# Side-chain choices in a nanobody against a DUF3572 protein

The target is a DUF3572 domain-containing protein from Devosiaceae.

Target sequence: MRDRVDTQELLAVGDACLSWLAADVNELERFMALAGYSPQRLRESVGTRALAEGLVDYFGRHEALLLAMCANAGLDVNRVMRLWHGLNPQS

Starting nanobody, numbered sequentially along the chain: QLQLVESGGGLVQAGGSMRLSCAASGSIELDLMGWHRQAPGKQRELVAAILGTILAYDDSVKGRFTISRDNTKNTVYLQMNSLKVEDTAVYYCARVELGDTIKRYWGQGTQVTVSS

This is the structural model for those sequences.
């Protein structure tokens, strides 16, 4: 029980992040470039934990984007930040 | 040579429903597809988008509009319910190729007019 990141919640937040990026193509392109996703690889990765982790990490590092996405999706930003910290534990 | 042709627009009373279609000449399976609208004197704005199984909607249409697609017909749909006068606009189908360079393609647009 050391899993600090609930997979169901992570996948749900990842889907919300991706929905936000689908509405903002310029931001989607920036994410894909930074994370190394081609359109084909992105499509194949929808629904995977790996993509959700990449999306949560991207949004967690960009506060304005995170706040906007959370407001649009009705998500609690503090819960999303806890997911992000779970994926990025203290060194 | 991908072409986008919208259909289904017209005049409808407030509270009514309308379904828009966007037929593509080639495969849309890997693309980000969407509907945008432009009211007179306003900027074109996103209404809905679909990428794989991921759906996105503008807040003003959530719960009233549904985007869907049929990959076997290379067609994207916008089902519009509970229409309001403020939904009056030219509706454009959009295709976005997500590759080394993002390329955007637009249809010619279809007028939707909602009367009170």
């Amino acid at each position: 029980m050391r899993d600090r990141v609930d997979t169901q919640e992570l996948l749900a937040v990842g889907d919300a992040c991706l929905s936000w990026l689908a509405a903002d193509v310029n931001e989607l392109e920036r994410f894909m470039a930074l994370a190394g996703y081609s359109p084909q690889r992105l499509r194949e990765s929808v629904g995977t934990r790996a993509l959700a982790e990449g999306l949560v990490d991207y949004f967690g590092r960009h506060e304005a984007l995170l706040l906007a996405m959370c407001a649009n999706a009705g998500l609690d930003v503090n819960r999303v930040m806890r997911l992000w910290h779970g994926l990025n534990p203290q060194s | 040579q991908l072409q986008l042709v919208e259909s289904g627009g017209g005049l409808v009373q407030a509270g009514g429903s309308m379904r828009l279609s966007c037929a593509a000449s080639g495969s849309i399976e890997l693309d980000l597809m969407g509907w945008h609208r432009q009211a007179p004197g306003k900027q074109r704005e996103l209404v809905a988008a679909i990428l794989g199984t991921i759906l996105a909607y503008d807040d003003s249409v959530k719960g009233r509009f549904t985007i869907s697609r049929d990959n076997t017909k290379n067609t994207v749909y916008l089902q519009m319910n509970s229409l309001k006068v403020e939904d009056t606009a030219v509706y454009y189908c959009a295709r976005v190729e997500l590759g080394d360079t993002i390329k955007r393609y637009w249809g010619q647009g279809t007028q939707v007019t909602v009367s009170s």

Every structure and binding effect described here is computed, and none is measured.

## CDR1 and CDR3

Q: Does L32I, in CDR1, make this binder stickier to the target?

A: Yes, it is predicted to be stickier, and it becomes the parent, the design on which further substitutions are made. The starting nanobody cannot be placed reliably on the target, whereas this variant can, with Ile32 grazing target Ala22, Val25 and Leu28. Isoleucine branches closer to the backbone than leucine does, so the benefit probably comes from shape.

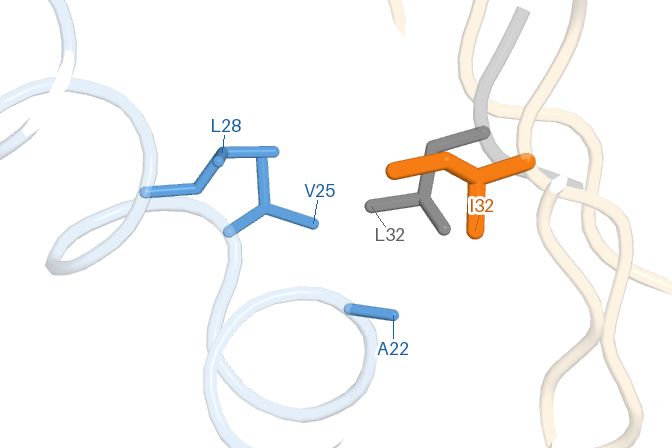
L32I beside target Ala22, Val25 and Leu28, with the old side chain gray, the new one orange and target residues blue. Each close-up shows one of several predicted models, with close polar atoms joined by dashes; some don't hold up in repeat predictions, and the text doesn't count them.

Q: Where does G99F, in CDR3, stand relative to the parent?

A: About level in predicted binding, so Gly99 stays. Glycine brushes target Pro39, and phenylalanine adds only a glancing contact with target Arg43. Nearby, binder Ile102 trades target Val25 for Met32. The large ring seems to find little surface to bury itself against.

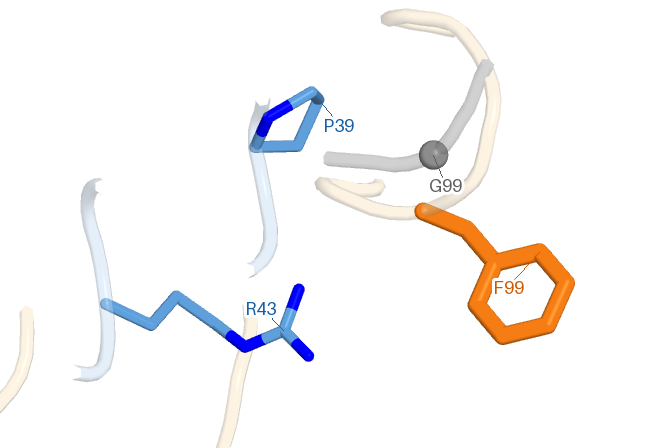
G99F with target Pro39 and Arg43.

## CDR2 and the helix around target Leu18

Q: Is binding preserved, improved or reduced following I54Y?

A: Greatly reduced, in the prediction. Binder Ile54 nestles against target Asp15, Leu18, Ser19 and Val46, but with tyrosine no dependable binding position emerges. A long aromatic side chain may be too bulky for this spot.

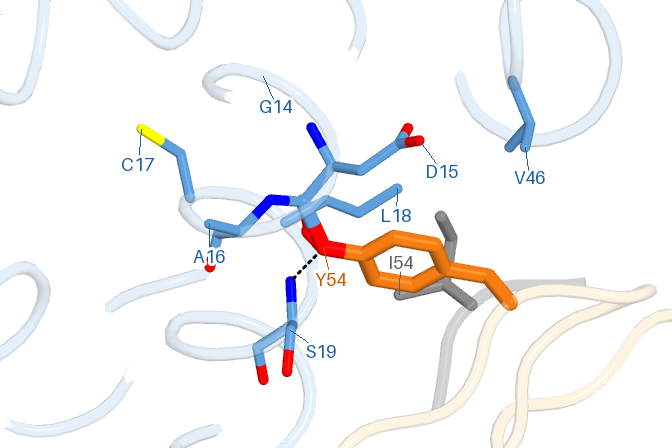
I54Y with target residues including Asp15, Leu18, Ser19 and Val46.

Q: Does L51I make the binder stickier?

A: No, it is predicted to be far less sticky. Binder Leu51 rests on target Leu18, and with isoleucine the modelled complex becomes uncertain. The same exchange helps at binder position 32, which suggests that each site has its own preference for where a side chain branches.

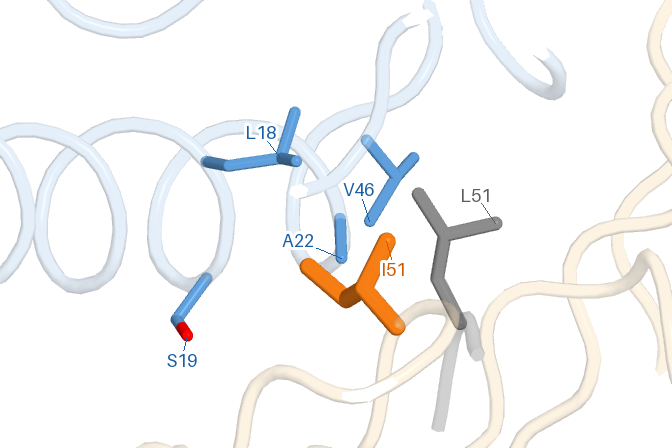
L51I with target Leu18, Ser19, Ala22 and Val46.

Q: Where does I54T place the binder against the parent?

A: Far behind in computed binding. Threonine keeps the branching of binder Ile54 but is smaller and polar, and the variant finds no clear seat on the target. It plausibly offers too little nonpolar surface to target Leu18 and Val46. The parent still carries only L32I.

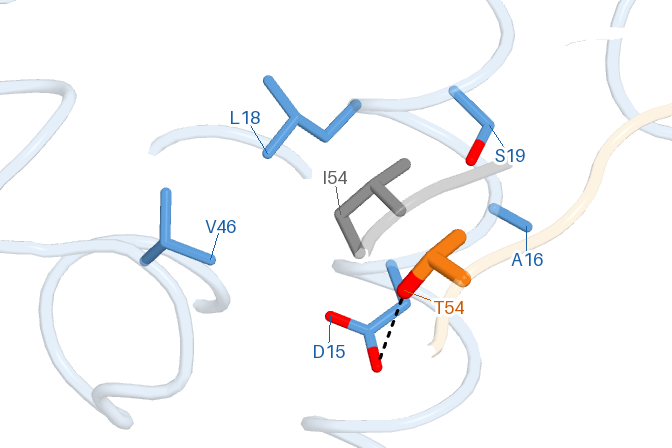
I54T with target Asp15, Ala16, Leu18, Ser19 and Val46.

## The loops facing target Val25 and Arg43

Q: Is binding preserved, improved or reduced when L30Y in CDR1 joins R104K in CDR3?

A: Improved, by prediction, and both substitutions enter the parent. Binder Tyr30 lies against target Arg43 as Leu30 does, but without the leucine's backbone hydrogen bond. Binder Lys104 gives up the arginine's hydrogen bond to target Asn26 and has no lasting contact, while binder Ile102 moves from target Val25 to Met32. These contacts do not readily explain the gain, and neither substitution can take the credit alone.

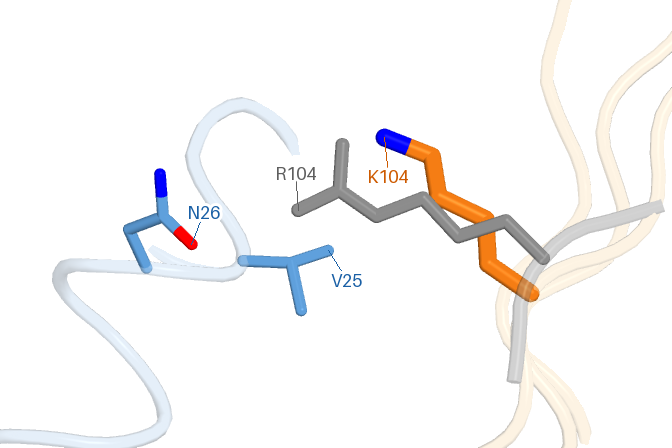
R104K with target Val25 and Asn26.

Q: Do I32L in CDR1 and V96K in CDR3 together make the binder stickier?

A: No, far less sticky in the model. In the parent, Ile32 sits against target Ala22 and Val96 against target Val25, while the variant has no trustworthy placement. Restoring the starting leucine could be responsible, as could bringing a long, charged lysine to a nonpolar patch.

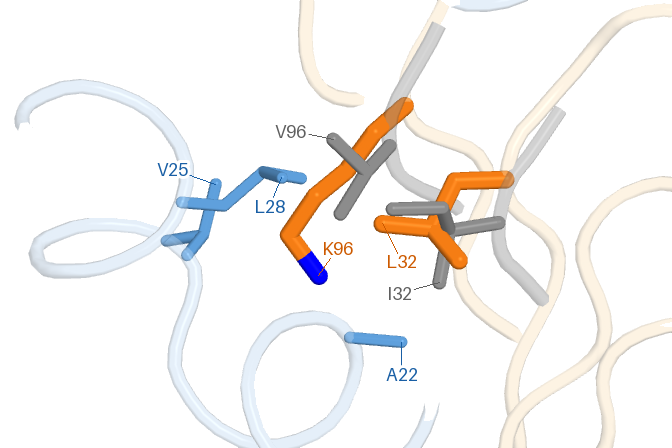
I32L and V96K with target Ala22, Val25 and Leu28.

Q: Where does V96T alone stand relative to the parent?

A: Far behind in predicted binding. Binder Thr96 still meets target Val25, so the contacts alone do not account for the drop. Threonine is nearly valine's shape, with a hydroxyl replacing a methyl, and burying that hydroxyl against a hydrocarbon side chain may be costly.

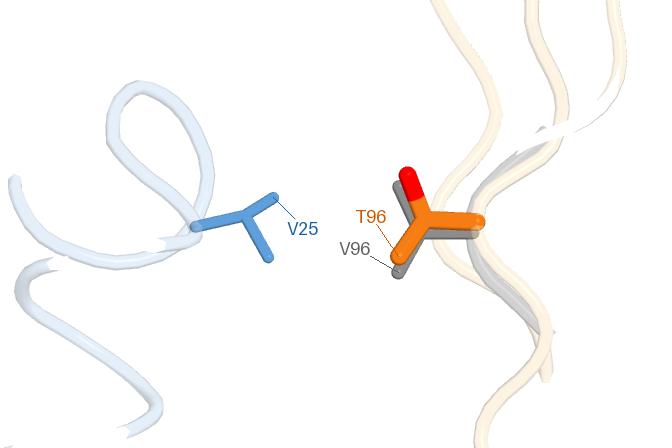
V96T with target Val25.

## CDR2 and CDR3 around target Ser19 and Pro39

Q: Is binding preserved, improved or reduced by I54T now that the parent carries Tyr30 and Lys104?

A: Predicted binding is again sharply reduced. Binder Ile54 here covers target Asp15, Leu18 and Ser19, and threonine leaves the binding arrangement unresolved. The gain made in the other loops apparently cannot offset a change at this site.

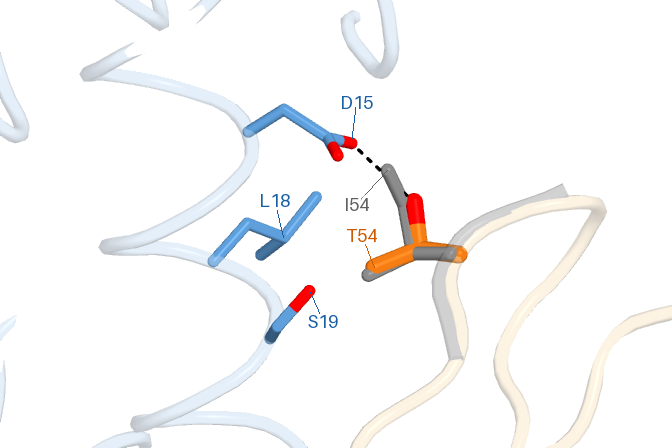
I54T with target Asp15, Leu18 and Ser19.

Q: Do L98Y and T101L, both in CDR3, make the binder stickier?

A: No, the expectation is a much less sticky binder. Its Leu98 leans on target Pro39 and makes a backbone hydrogen bond to target Arg43, while its Thr101 only skims that proline. With both replaced, no convincing complex appears. Added bulk may crowd the loop, though either substitution could be the cause.

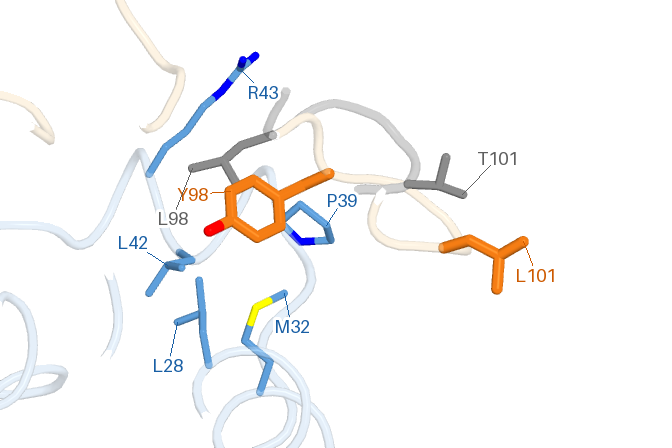
L98Y and T101L, laid onto the parent's pose, with target Leu28, Met32, Pro39, Leu42 and Arg43.

Q: Where does the CDR2 pair L55V and A56G stand against the parent?

A: Far behind, as computed, and without a reliable position on the target. In the parent, the backbone of Leu55 hydrogen-bonds to target Ser19, and Ala56 presses against the same serine. Glycine removes a methyl and adds flexibility, while valine restricts the backbone differently from leucine, so either might unsettle this stretch.

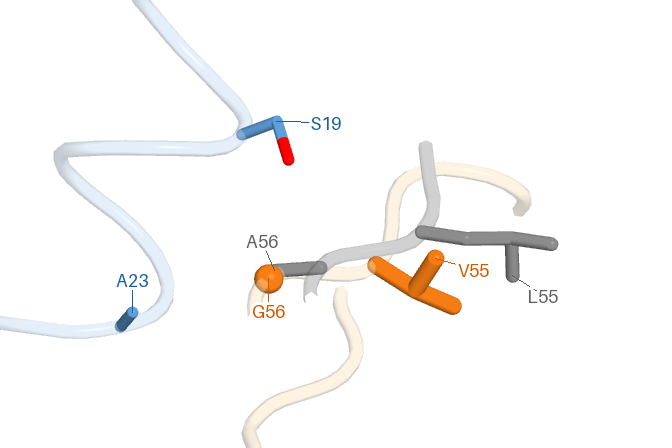
L55V and A56G with target Ser19 and Ala23.

Q: Is binding preserved, improved or reduced following I54T in CDR2 with K104Q in CDR3?

A: Greatly reduced in the prediction, and the binder shifts on the target. Its Thr54 hydrogen-bonds to target Asp15 but loses the isoleucine's contacts with target Leu18 and Ser19. Its Gln104 reaches target Val25, where the parent's lysine has no steady partner.

Binder Ile32, His36 and Leu51 pick up target Leu18, Ala23 and Val46, respectively. However, binder Leu55 and Ala56 let go of target Ser19, and binder Lys62 loses its hydrogen bond to the backbone of target Asn72. The new contacts appear to be poor compensation for the old register.

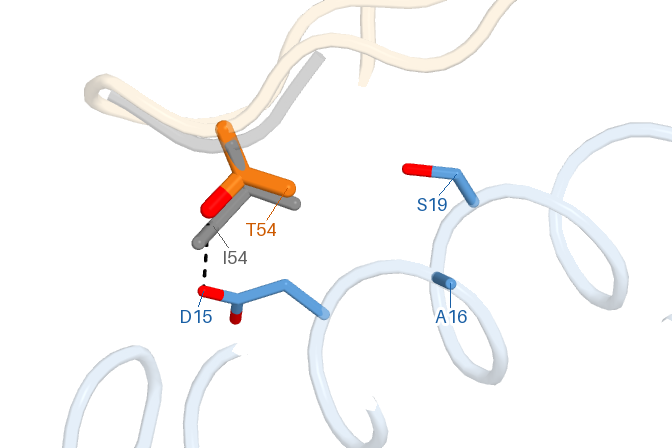
I54T, with the parent laid onto the new pose, beside target Asp15, Ala16 and Ser19.

## Around target Glu29 and Met32

Q: Does D100N, in CDR3, make the binder stickier?

A: No, it is predicted to be less sticky. Binder Asp100 lightly touches target Pro39 and Gln40, whereas the neutral Asn100 just reaches target Glu29. Binder Ile102 also slips from target Met32 back to Val25. With direct contacts this faint, the aspartate may matter through its charge or its effect on loop shape.

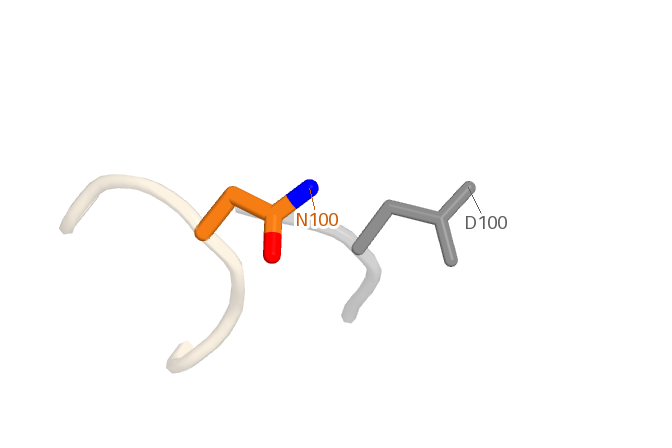
D100N, with the parent laid onto the new pose and no target residue near enough to draw.

Q: Where do I32W in CDR1 and I102L in CDR3 leave the binder relative to the parent?

A: Far behind in modelled binding, with no well-defined complex. The parent's Ile32 contacts target Ala22, and its Ile102 fits among target Glu29, Met32 and Pro39. Tryptophan may be too large for the first site, or leucine ill-shaped for the second, but this trial cannot separate the two.

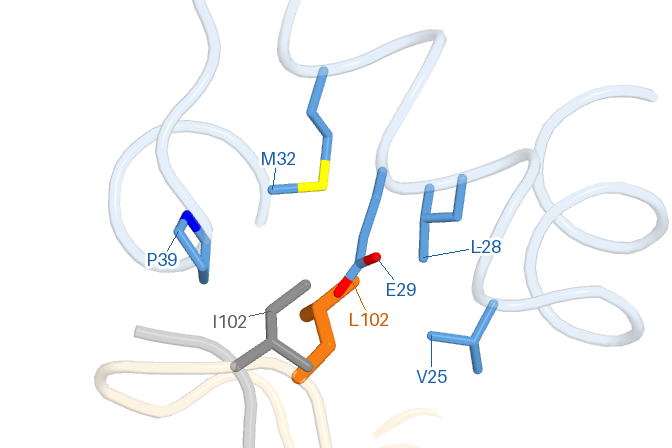
I102L with target Val25, Leu28, Glu29, Met32 and Pro39.

Q: Is binding preserved, improved or reduced following I102R alone?

A: Heavily reduced, by prediction, so the parent keeps Ile102. Arginine could in principle pair with target Glu29, yet the variant cannot be positioned with any certainty. The nonpolar surfaces of target Met32 and Pro39 probably suit a compact hydrophobic side chain better than a long, charged one.

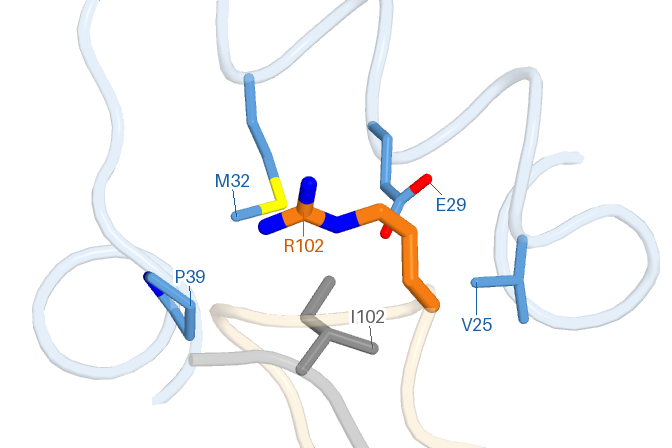
I102R, laid onto the parent's pose, with target Val25, Glu29, Met32 and Pro39.

## CDR2 near target Arg43 and Val46

Q: Does G52Q make the binder stickier?

A: Yes, it is predicted to be far stickier, and the substitution is kept. Binder Gly52 has no persistent contact, whereas Gln52 hydrogen-bonds to the backbone of target Arg43 and lies against target Val46. Neighboring binder Leu51 now reaches that valine too. Glutamine seems long enough to span a gap, offering methylene groups for packing and an amide for hydrogen bonding.

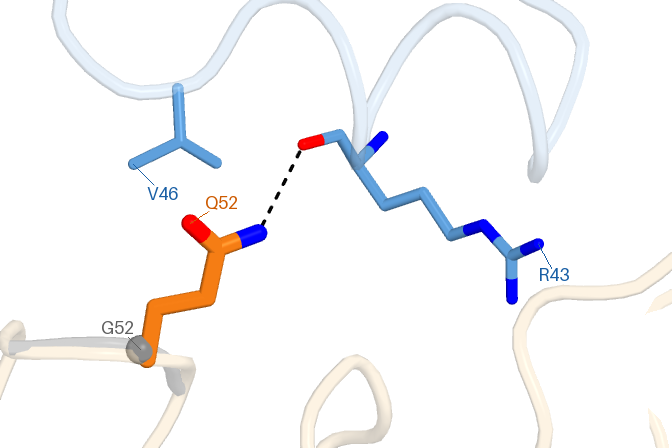
G52Q with target Arg43 and Val46.

## The whole interface

The best design carries L30Y, L32I, G52Q and R104K. Its predicted binding is far better than the starting nanobody's, and its interface is modelled with confidence.

Final sequence: QLQLVESGGGLVQAGGSMRLSCAASGSIEYDIMGWHRQAPGKQRELVAAILQTILAYDDSVKGRFTISRDNTKNTVYLQMNSLKVEDTAVYYCARVELGDTIKKYWGQGTQVTVSS

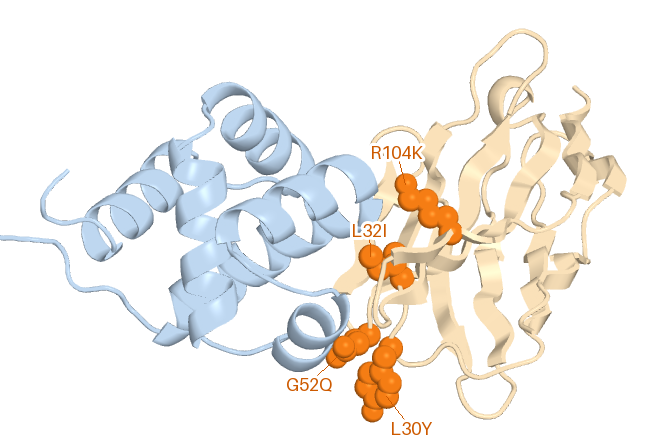
The final complex, with the target pale blue, the binder pale orange and side chains that differ from the start as orange spheres.

In CDR2, the predictions favor closely fitted aliphatic side chains, Leu51 and Ile54, against the helix bearing target Leu18, along with Gln52 reaching the backbone of target Arg43. They also favor keeping binder Leu55 and Ala56 at target Ser19, though these are tested only as a pair. Binder Tyr57, Asp59 and Lys62 hydrogen-bond to target Asn72, and binder Leu46 meets target Ala23, but no trial probes these positions.

In the other loops, the predictions favor branched hydrophobic residues: binder Ile32 at target Ala22, Val96 at target Val25, and Ile102 between target Met32 and Pro39. Binder Leu98 spans target Pro39 and Arg43, although its own share is not isolated. Aspartate is preferred to asparagine at binder position 100, and binder Tyr30 and Lys104 are favored together, ending up against target Arg43 and Val25, respectively.

The changes to avoid, on these predictions, are polar or charged replacements at binder positions 54, 96 and 102, a bulky tyrosine at 54, and even a shift in branching at 51. They favor keeping that nonpolar fit intact and extending it from a neighboring position, with a side chain that can both pack and hydrogen-bond.